# Fitting a helical minibinder to an AraC family ligand-binding domain

A largely nonpolar surface offers a binder plenty to bury, but few charges or hydrogen-bonding groups to fix its orientation. That is the problem at this site on an AraC family ligand binding domain-containing protein from Actinomycetes, where helices, strands and loops present mostly aliphatic and aromatic side chains.

Target sequence: MFQALKVSDEMRPVLTAMLDALGEPPQVLTTDSPHPLVVHRIMGQITFVAAGTGLASLAGQAVELNPGDLFIMSPNCEHAFRCQRDALELRHWHWPQSLLQTDRIVLVEAFDIEAPR

Starting minibinder, 71 residues: SLDAVKAAIASLGMGPIEAKMMLDKYEAFQDFIDEMEAADIKDYDEKFKEQVAELFKRLDEIDKKGKEARQ

Modelled complex:
Amino acid sequence: MFQALKVSDEMRPVLTAMLDALGEPPQVLTTDSPHPLVVHRIMGQITFVAAGTGLASLAGQAVELNPGDLFIMSPNCEHAFRCQRDALELRHWHWPQSLLQTDRIVLVEAFDIEAPR
Amino acid sequence: SLDAVKAAIASLGMGPIEAKMMLDKYEAFQDFIDEMEAADIKDYDEKFKEQVAELFKRLDEIDKKGKEARQ
Repeated sequence: MFQALKVSDEMRPVLTAMLDALGEPPQVLTTDSPHPLVVHRIMGQITFVAAGTGLASLAGQAVELNPGDLFIMSPNCEHAFRCQRDALELRHWHWPQSLLQTDRIVLVEAFDIEAPR
Repeated sequence: SLDAVKAAIASLGMGPIEAKMMLDKYEAFQDFIDEMEAADIKDYDEKFKEQVAELFKRLDEIDKKGKEARQ
């Protein structure tokens, strides 16, 4: 399950700085970047669009990504992200962060976000 | 950190009302993070619904207070 909200243009750099301070590295996707379908069994996750545009699959739903979009995902929410053009700059935060390196399952290596499920 | 957030706010050149709104929004997001970090994993679905609703409510109240302060 996920929830979405839109962050104002003024708040976008503030939220970016907050998420950077949490210590997870930024993710920058280009049109050549892989777009695997991933799931976490234990961790919840925030994903924030700091800049750029793209497409996501969140819990099997195709969602447009625009600057200021914020997604809050519970465990077992399948997700994939793809850049539309140039660069898509994402910031992520997971809880608990102690599982960041181990609680990640790749379900599909090259997921077609727009394909019928 | 709070210092990094204050520096980002200062770099935007906004007035004191807007700066307070941004700091209050930062606090609301930080409280959401803290509550989810403290949550038992078995309670995530229920806690998630509660904390998302609270976050949206606080962000809306901050916007309303900022608008009123400008009048």

All structures and binding effects here, however plausible, are computed rather than measured. Each trial makes one or more swaps in the best design so far, beginning with a starting design that has no reliable predicted placement on the target. Residues belong to the binder unless labelled as the target's.

## Trial 1: F29L/I41Y

F29L removes a ring from helix 2, and I41Y adds one to helix 3. Neither original residue has assignable contacts. The predicted effect on binding is neutral. The binder still lacks a dependable pose, and neither swap is kept.

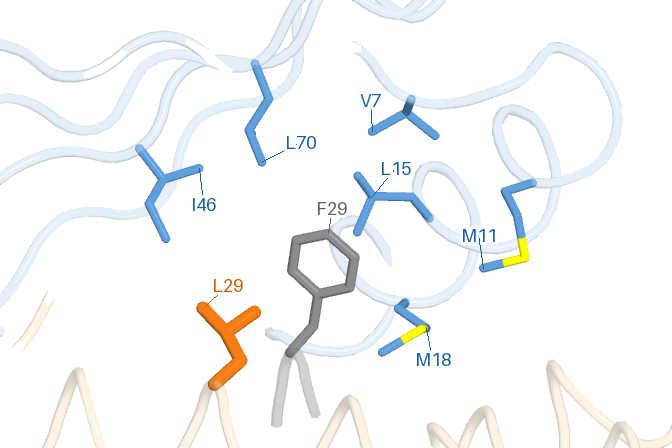
F29L near target V7, M11, L15, M18, I46 and L70, with the old side chain gray, the new one orange and target residues blue. These views use one predicted model apiece and draw its polar contacts as dashes; some don't hold up in repeat predictions, and the text doesn't count them.

## Trial 2: A19S

A19, in helix 2 and without known partners, gains a hydroxyl. When A19S is introduced, predicted binding is essentially unchanged. Placement remains uncertain, and alanine stays.

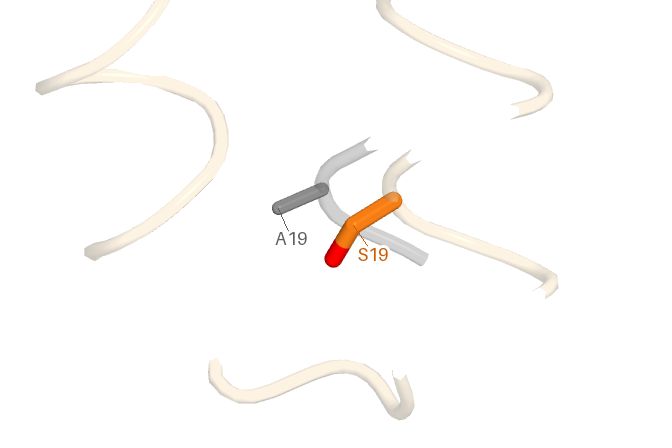
A19S, with no target residue close enough to draw.

## Trial 3: L55Y/F56A

These swaps enlarge one helix 3 residue and truncate its neighbour, neither having defined contacts. Introduced together, they give about the same predicted affinity. With no pose to interpret, this says little about either position, and the starting design stands.

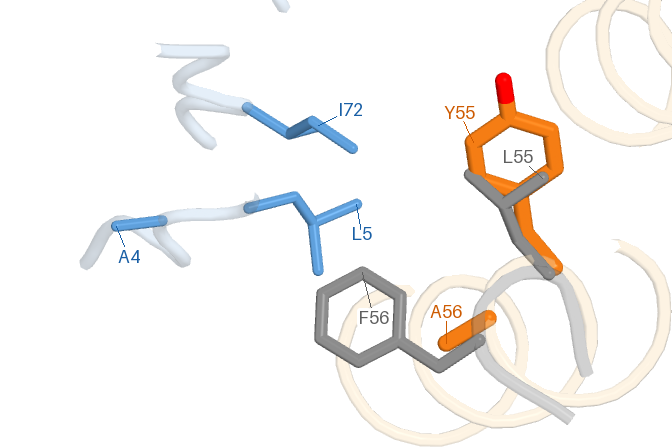
L55Y and F56A near target A4, L5 and I72.

## Trial 4: I33V

I33 in helix 2, also without assigned contacts, loses a single carbon. The predicted change in binding is a large increase. The binder now settles into a defined pose, with V33 against target W93 and W95. The shorter branch may fit beside these rigid rings where isoleucine would crowd them. I33V is carried forward.

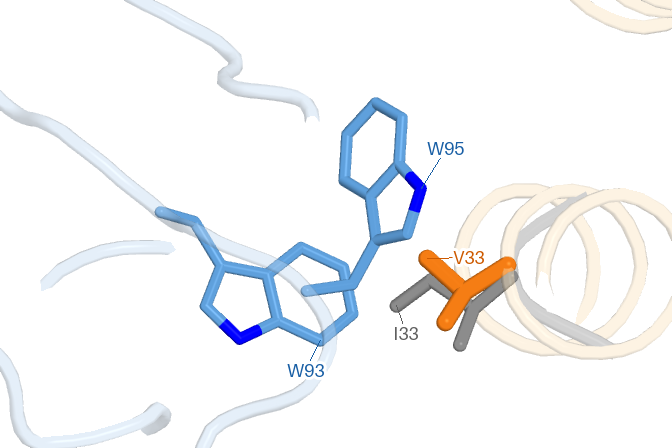
I33V beside target W93 and W95, with the old binder laid onto the new pose.

## Trial 5: L12H/V33Q

L12 in helix 1 grazes target A17, while V33 meets the target's tryptophan pair. Both become more polar. The predicted effect is strongly negative, and the pose becomes uncertain. Burying an amide against the rings could be costly, though the histidine may also contribute. Both are dropped.

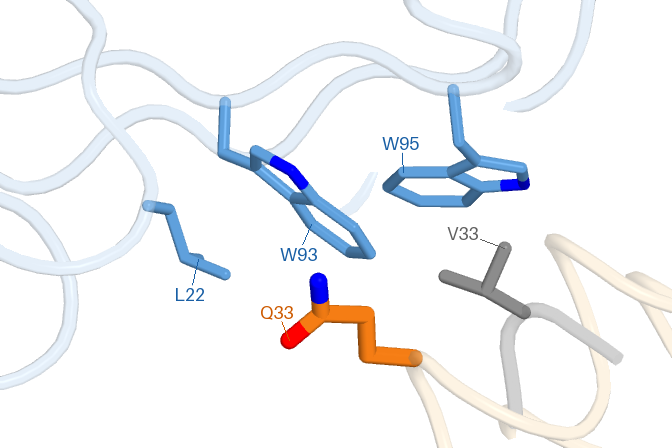
V33Q near target L22, W93 and W95.

## Trial 6: D45L

D45 in helix 3 rests against target M1. When leucine replaces it, modelled binding is greatly weakened, and no reliable placement survives. Leucine would seem a natural partner for methionine, so the contact does not explain the loss. D45 stays.

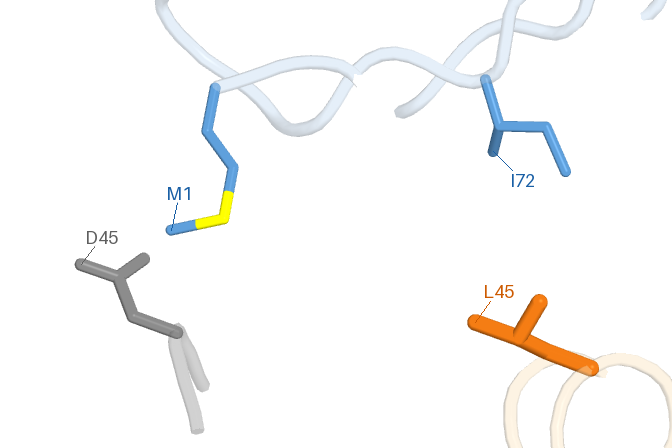
D45L near target M1 and I72, with the variant laid onto the earlier design's pose.

## Trial 7: E37G/F56Y

E37 in helix 2 touches target P96, and F56 in helix 3 lies across target Q3, A4, L5 and I72. Introduced into the binder, E37G/F56Y severely compromises predicted affinity. The defined pose disappears. Glycine may loosen the helix, or the tyrosine hydroxyl may be buried without a partner; the pairing leaves this open. Neither is kept.

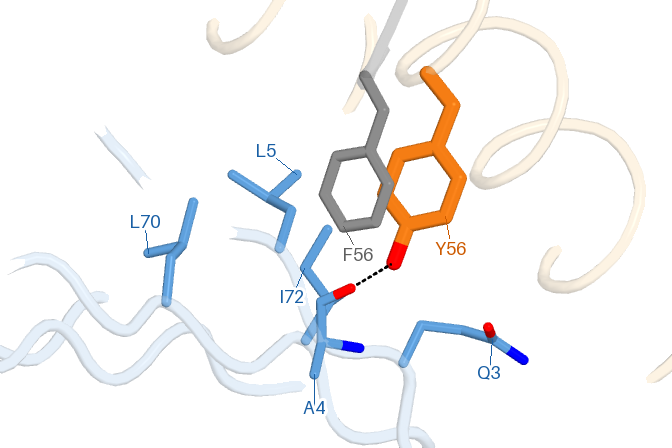
F56Y among target Q3, A4, L5, L70 and I72.

## Trial 8: K49R

K49 in helix 3 also leans on target M1, and arginine preserves its charge. The computed result is a large decrease in binding, with no trustworthy pose. The broader guanidinium group might fit poorly, but the contact hardly accounts for so large an effect. Lysine stays.

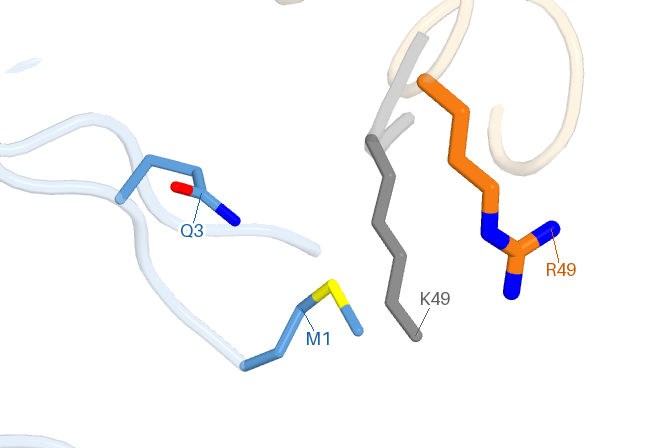
K49R beside target M1 and Q3.

## Trial 9: K25W/F29L

In helix 2, K25 only brushes target M11, whereas F29 contacts target M18, I46, L70 and W93. The predicted effect of K25W/F29L is strongly positive. W25 reaches target V7, M11 and L15, while L29 retains target I46 and W93.

Tryptophan plausibly covers nonpolar surface that lysine leaves exposed, and leucine may make room. F29L also appears in trial 1, but paired differently and without a pose, so neither swap can take sole credit. Both are carried forward.

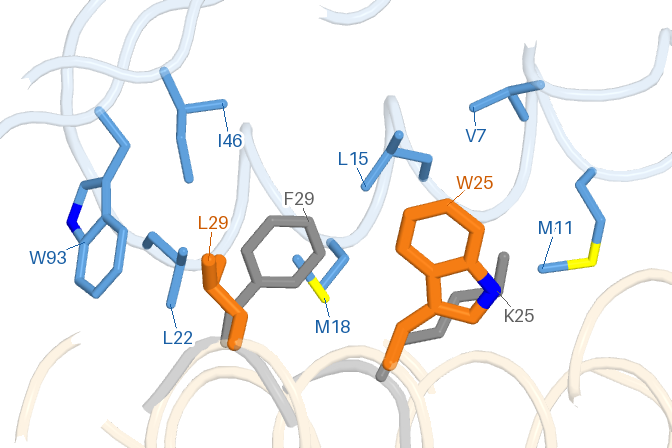
K25W and F29L among target V7, M11, L15, M18, I46 and W93.

## Trial 10: W25M

W25, against target V7, M11 and L15, becomes a slimmer, flexible methionine. When W25M enters the best design so far, predicted binding is greatly improved. M25 nestles among target M11, V14 and L15. In helix 3, V52 gains target I72 and L59 gains target M11, although D63 approaches the like-charged target E10. Less bulk probably lets both helices seat more closely. M25 is kept.

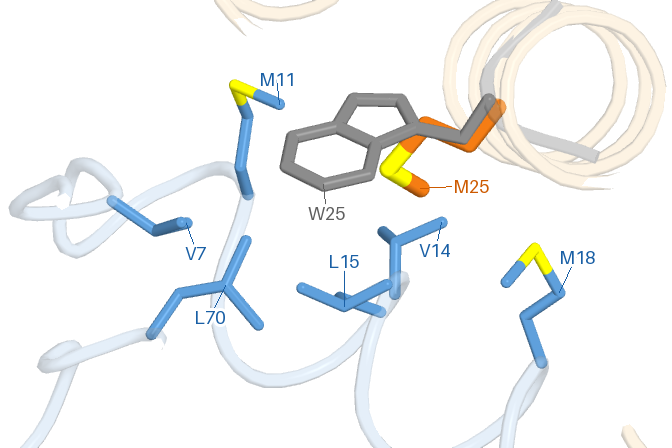
W25M among target V7, M11, V14, L15, M18 and L70.

## Trial 11: V5I

V5 in helix 1 skims target M18, A21 and L22. Introduced here, isoleucine leaves expected affinity about the same. I5 presses more firmly on target M18, apparently adding little where helix 2 already provides cover. Valine stays.

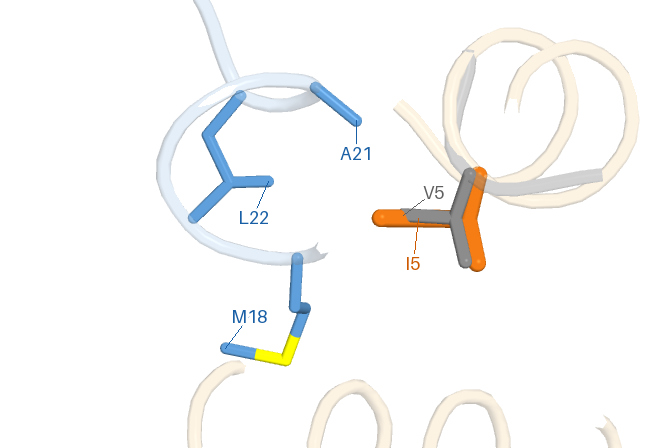
V5I beside target M18, A21 and L22.

## Trial 12: K67R

K67, late in helix 3, lightly touches target S8 and E10. Essentially no change in binding is predicted for K67R. Arginine finds no lasting contact despite the nearby carboxylate, perhaps because it remains in solvent. The swap is set aside.

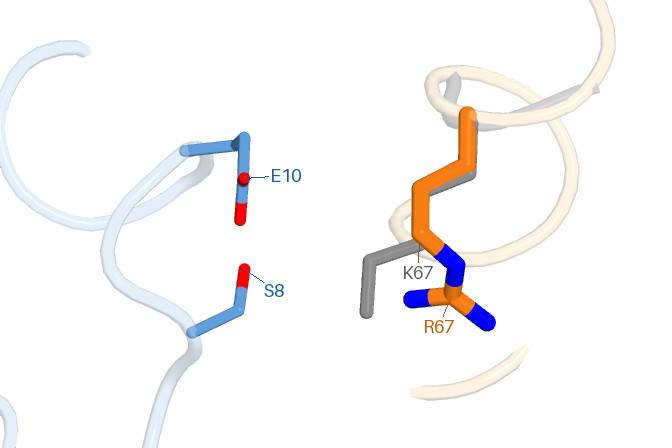
K67R near target S8 and E10.

## Trial 13: M22Q

M22 in helix 2 covers target V14, A17 and M18. Glutamine is similar in length but polar. The modelled effect on binding is strongly negative. Q22 hydrogen-bonds to the backbone of target V14 but loses target A17. Elsewhere, M21 leaves target M11, E37 leaves target P96, and Y44 loses its hydrogen bond to target W95. The new bond seemingly comes at the cost of the wider fit, and M22 stays.

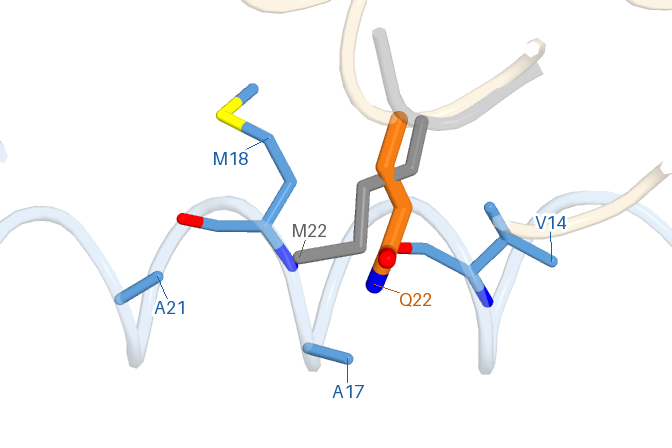
M22Q against target V14, A17, M18 and A21.

## Trial 14: E37S/F48L

E37 contacts target W95 and P96, while F48 in helix 3 sits among target M1, I72, M73, S74 and W95. When both are made smaller, predicted binding is weakened. S37 scarcely reaches target W95, and L48 meets only target M1 and Q3. Y44, D45 and V52 gain contacts, but F56 loses most of its own. Helix 3 may be shifting to compensate for lost bulk, though either swap could be responsible. Neither is kept.

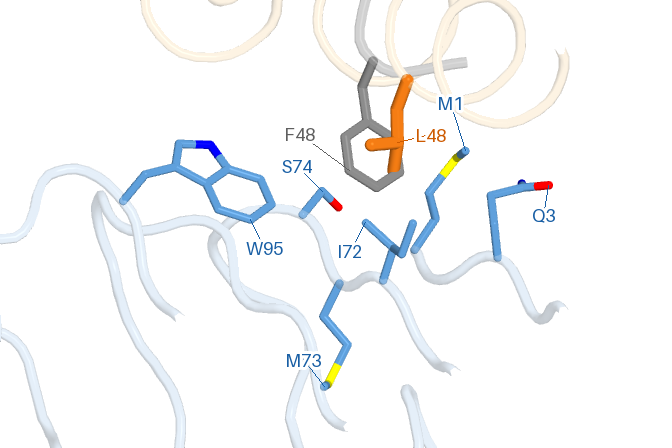
F48L among target M1, Q3, I72, M73, S74 and W95.

## Trial 15: V52D

V52 in helix 3 lies against target Q3 and I72. Introduced there, aspartate sharply compromises computed affinity. D52 keeps only target Q3, while M36 loses target W95, E37 loses target P96, and the Y44 hydrogen bond breaks. A carboxylate probably resists shedding water beside isoleucine, disturbing the surrounding interface. Valine is retained.

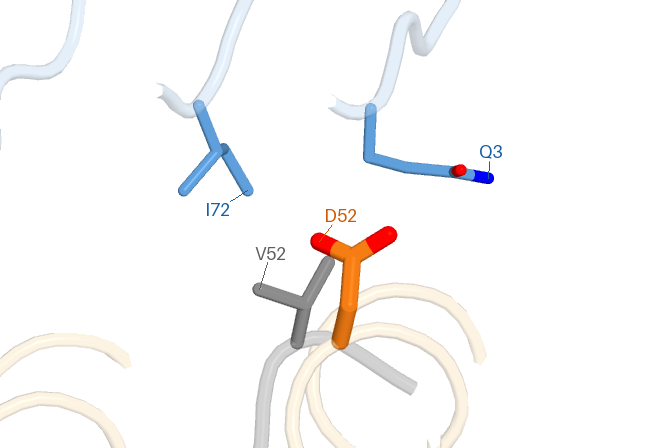
V52D beside target Q3 and I72.

## Trial 16: A4S

A4 in helix 1 makes glancing contact with target A21. For A4S, the predicted change in binding is negligible. Serine makes the same light contact, suggesting a tolerant edge position. The swap is not adopted.

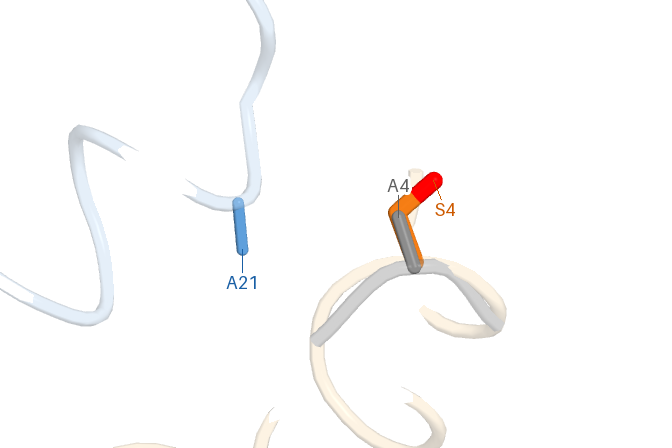
A4S near target A21.

## Trial 17: M22K/F56E

Charges replace M22, on target V14, A17 and M18, and F56, on target Q3, A4, L5 and I72. The predicted effect is negative. K22 keeps methionine's partners, presumably through its hydrocarbon stem, but E56 holds only target L5. M14, Q30 and F32 gain contacts, while L29 and L59 lose some. Removing the ring is a plausible cause, although lysine's share is not isolated. Both are dropped.

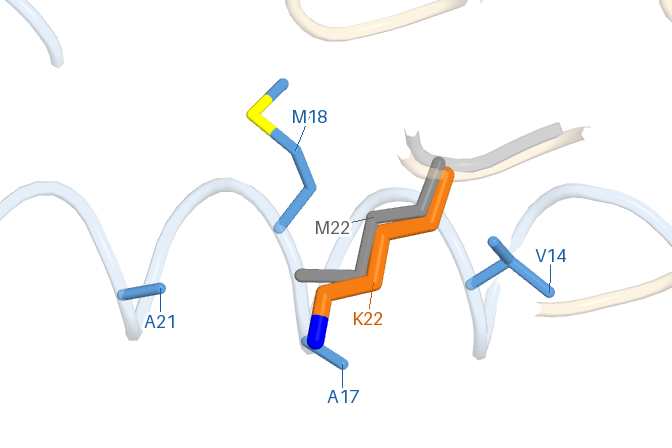
M22K against target V14, A17, M18 and A21.

## Trial 18: Y44V

Y44 in helix 3 rests on target P75 and hydrogen-bonds to target W95. When Y44V is introduced, modelled binding is weakened. Valine makes no persistent contact, F48 loses target W95, and the distant salt bridge between R70 and target E10 disappears. Tyrosine's reach and hydrogen bond likely help position the whole helix, and Y44 stays.

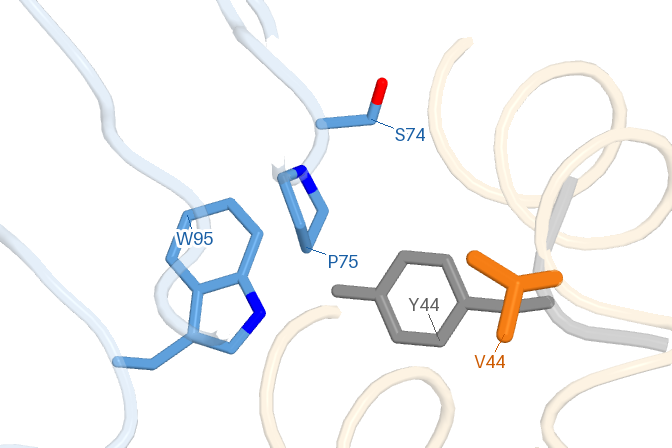
Y44V near target S74, P75 and W95.

## Trial 19: D60Y/G66A

In helix 3, D60 just reaches target L5, and G66 has no regular partner. Introduced together, D60Y/G66A gives a predicted affinity that is conserved. Neither new side chain engages the target steadily, which probably explains the result, although M21 picks up target V14. Neither swap is kept.

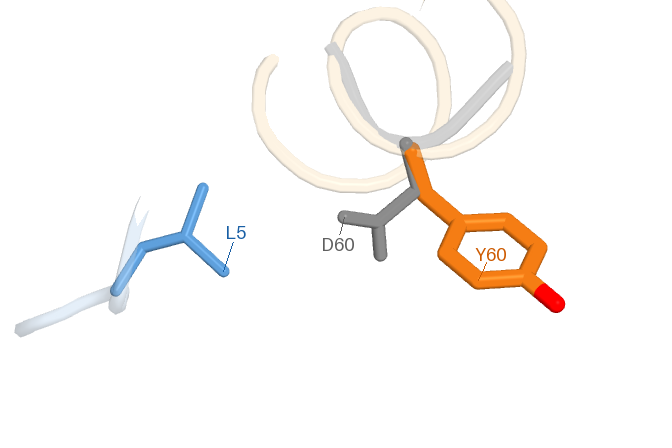
D60Y near target L5.

## The final design and what the target wants

The best design overall comes from trial 10. It carries K25M/F29L/I33V and is predicted to bind far better than the start, with a well-defined interface.

Final sequence: SLDAVKAAIASLGMGPIEAKMMLDMYEALQDFVDEMEAADIKDYDEKFKEQVAELFKRLDEIDKKGKEARQ

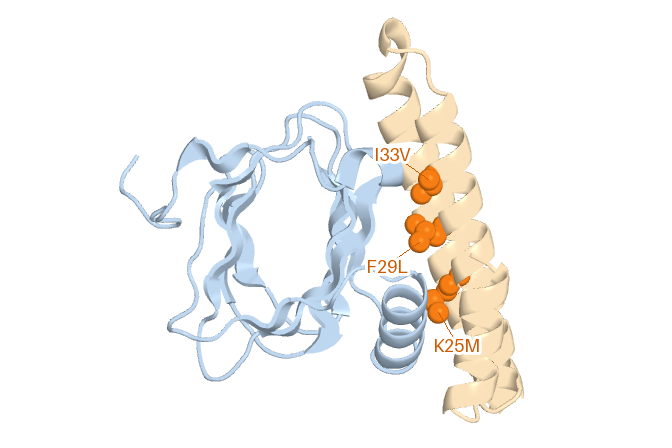
The final complex, with the target pale blue, the binder pale orange and side chains that differ from the start as orange spheres.

The predictions favor nonpolar side chains of moderate size along helix 2. Flexible M22 and M25 cover the target's helical patch around V14, L29 meets target M18 and I46, and compact V33 joins F32, M36 and E37 around target W95. Extra bulk can be costly: methionine outperforms tryptophan at 25, and valine outperforms isoleucine at 33.

On helix 3, they favor a hydrogen-bonding aromatic at 44 and a small nonpolar residue at 52. Phenylalanines at 48 and 56 appear suited to the target's strands, though that evidence comes from paired swaps. D45 and K49 are best retained beside target M1, for reasons the contacts leave unclear.

The predictions argue against an amide at 22, a carboxylate at 52 and shrinking the helix 3 aromatics that face the target. The swaps tried at the edges, at positions 4, 5, 60, 66 and 67, offer no clear predicted gain.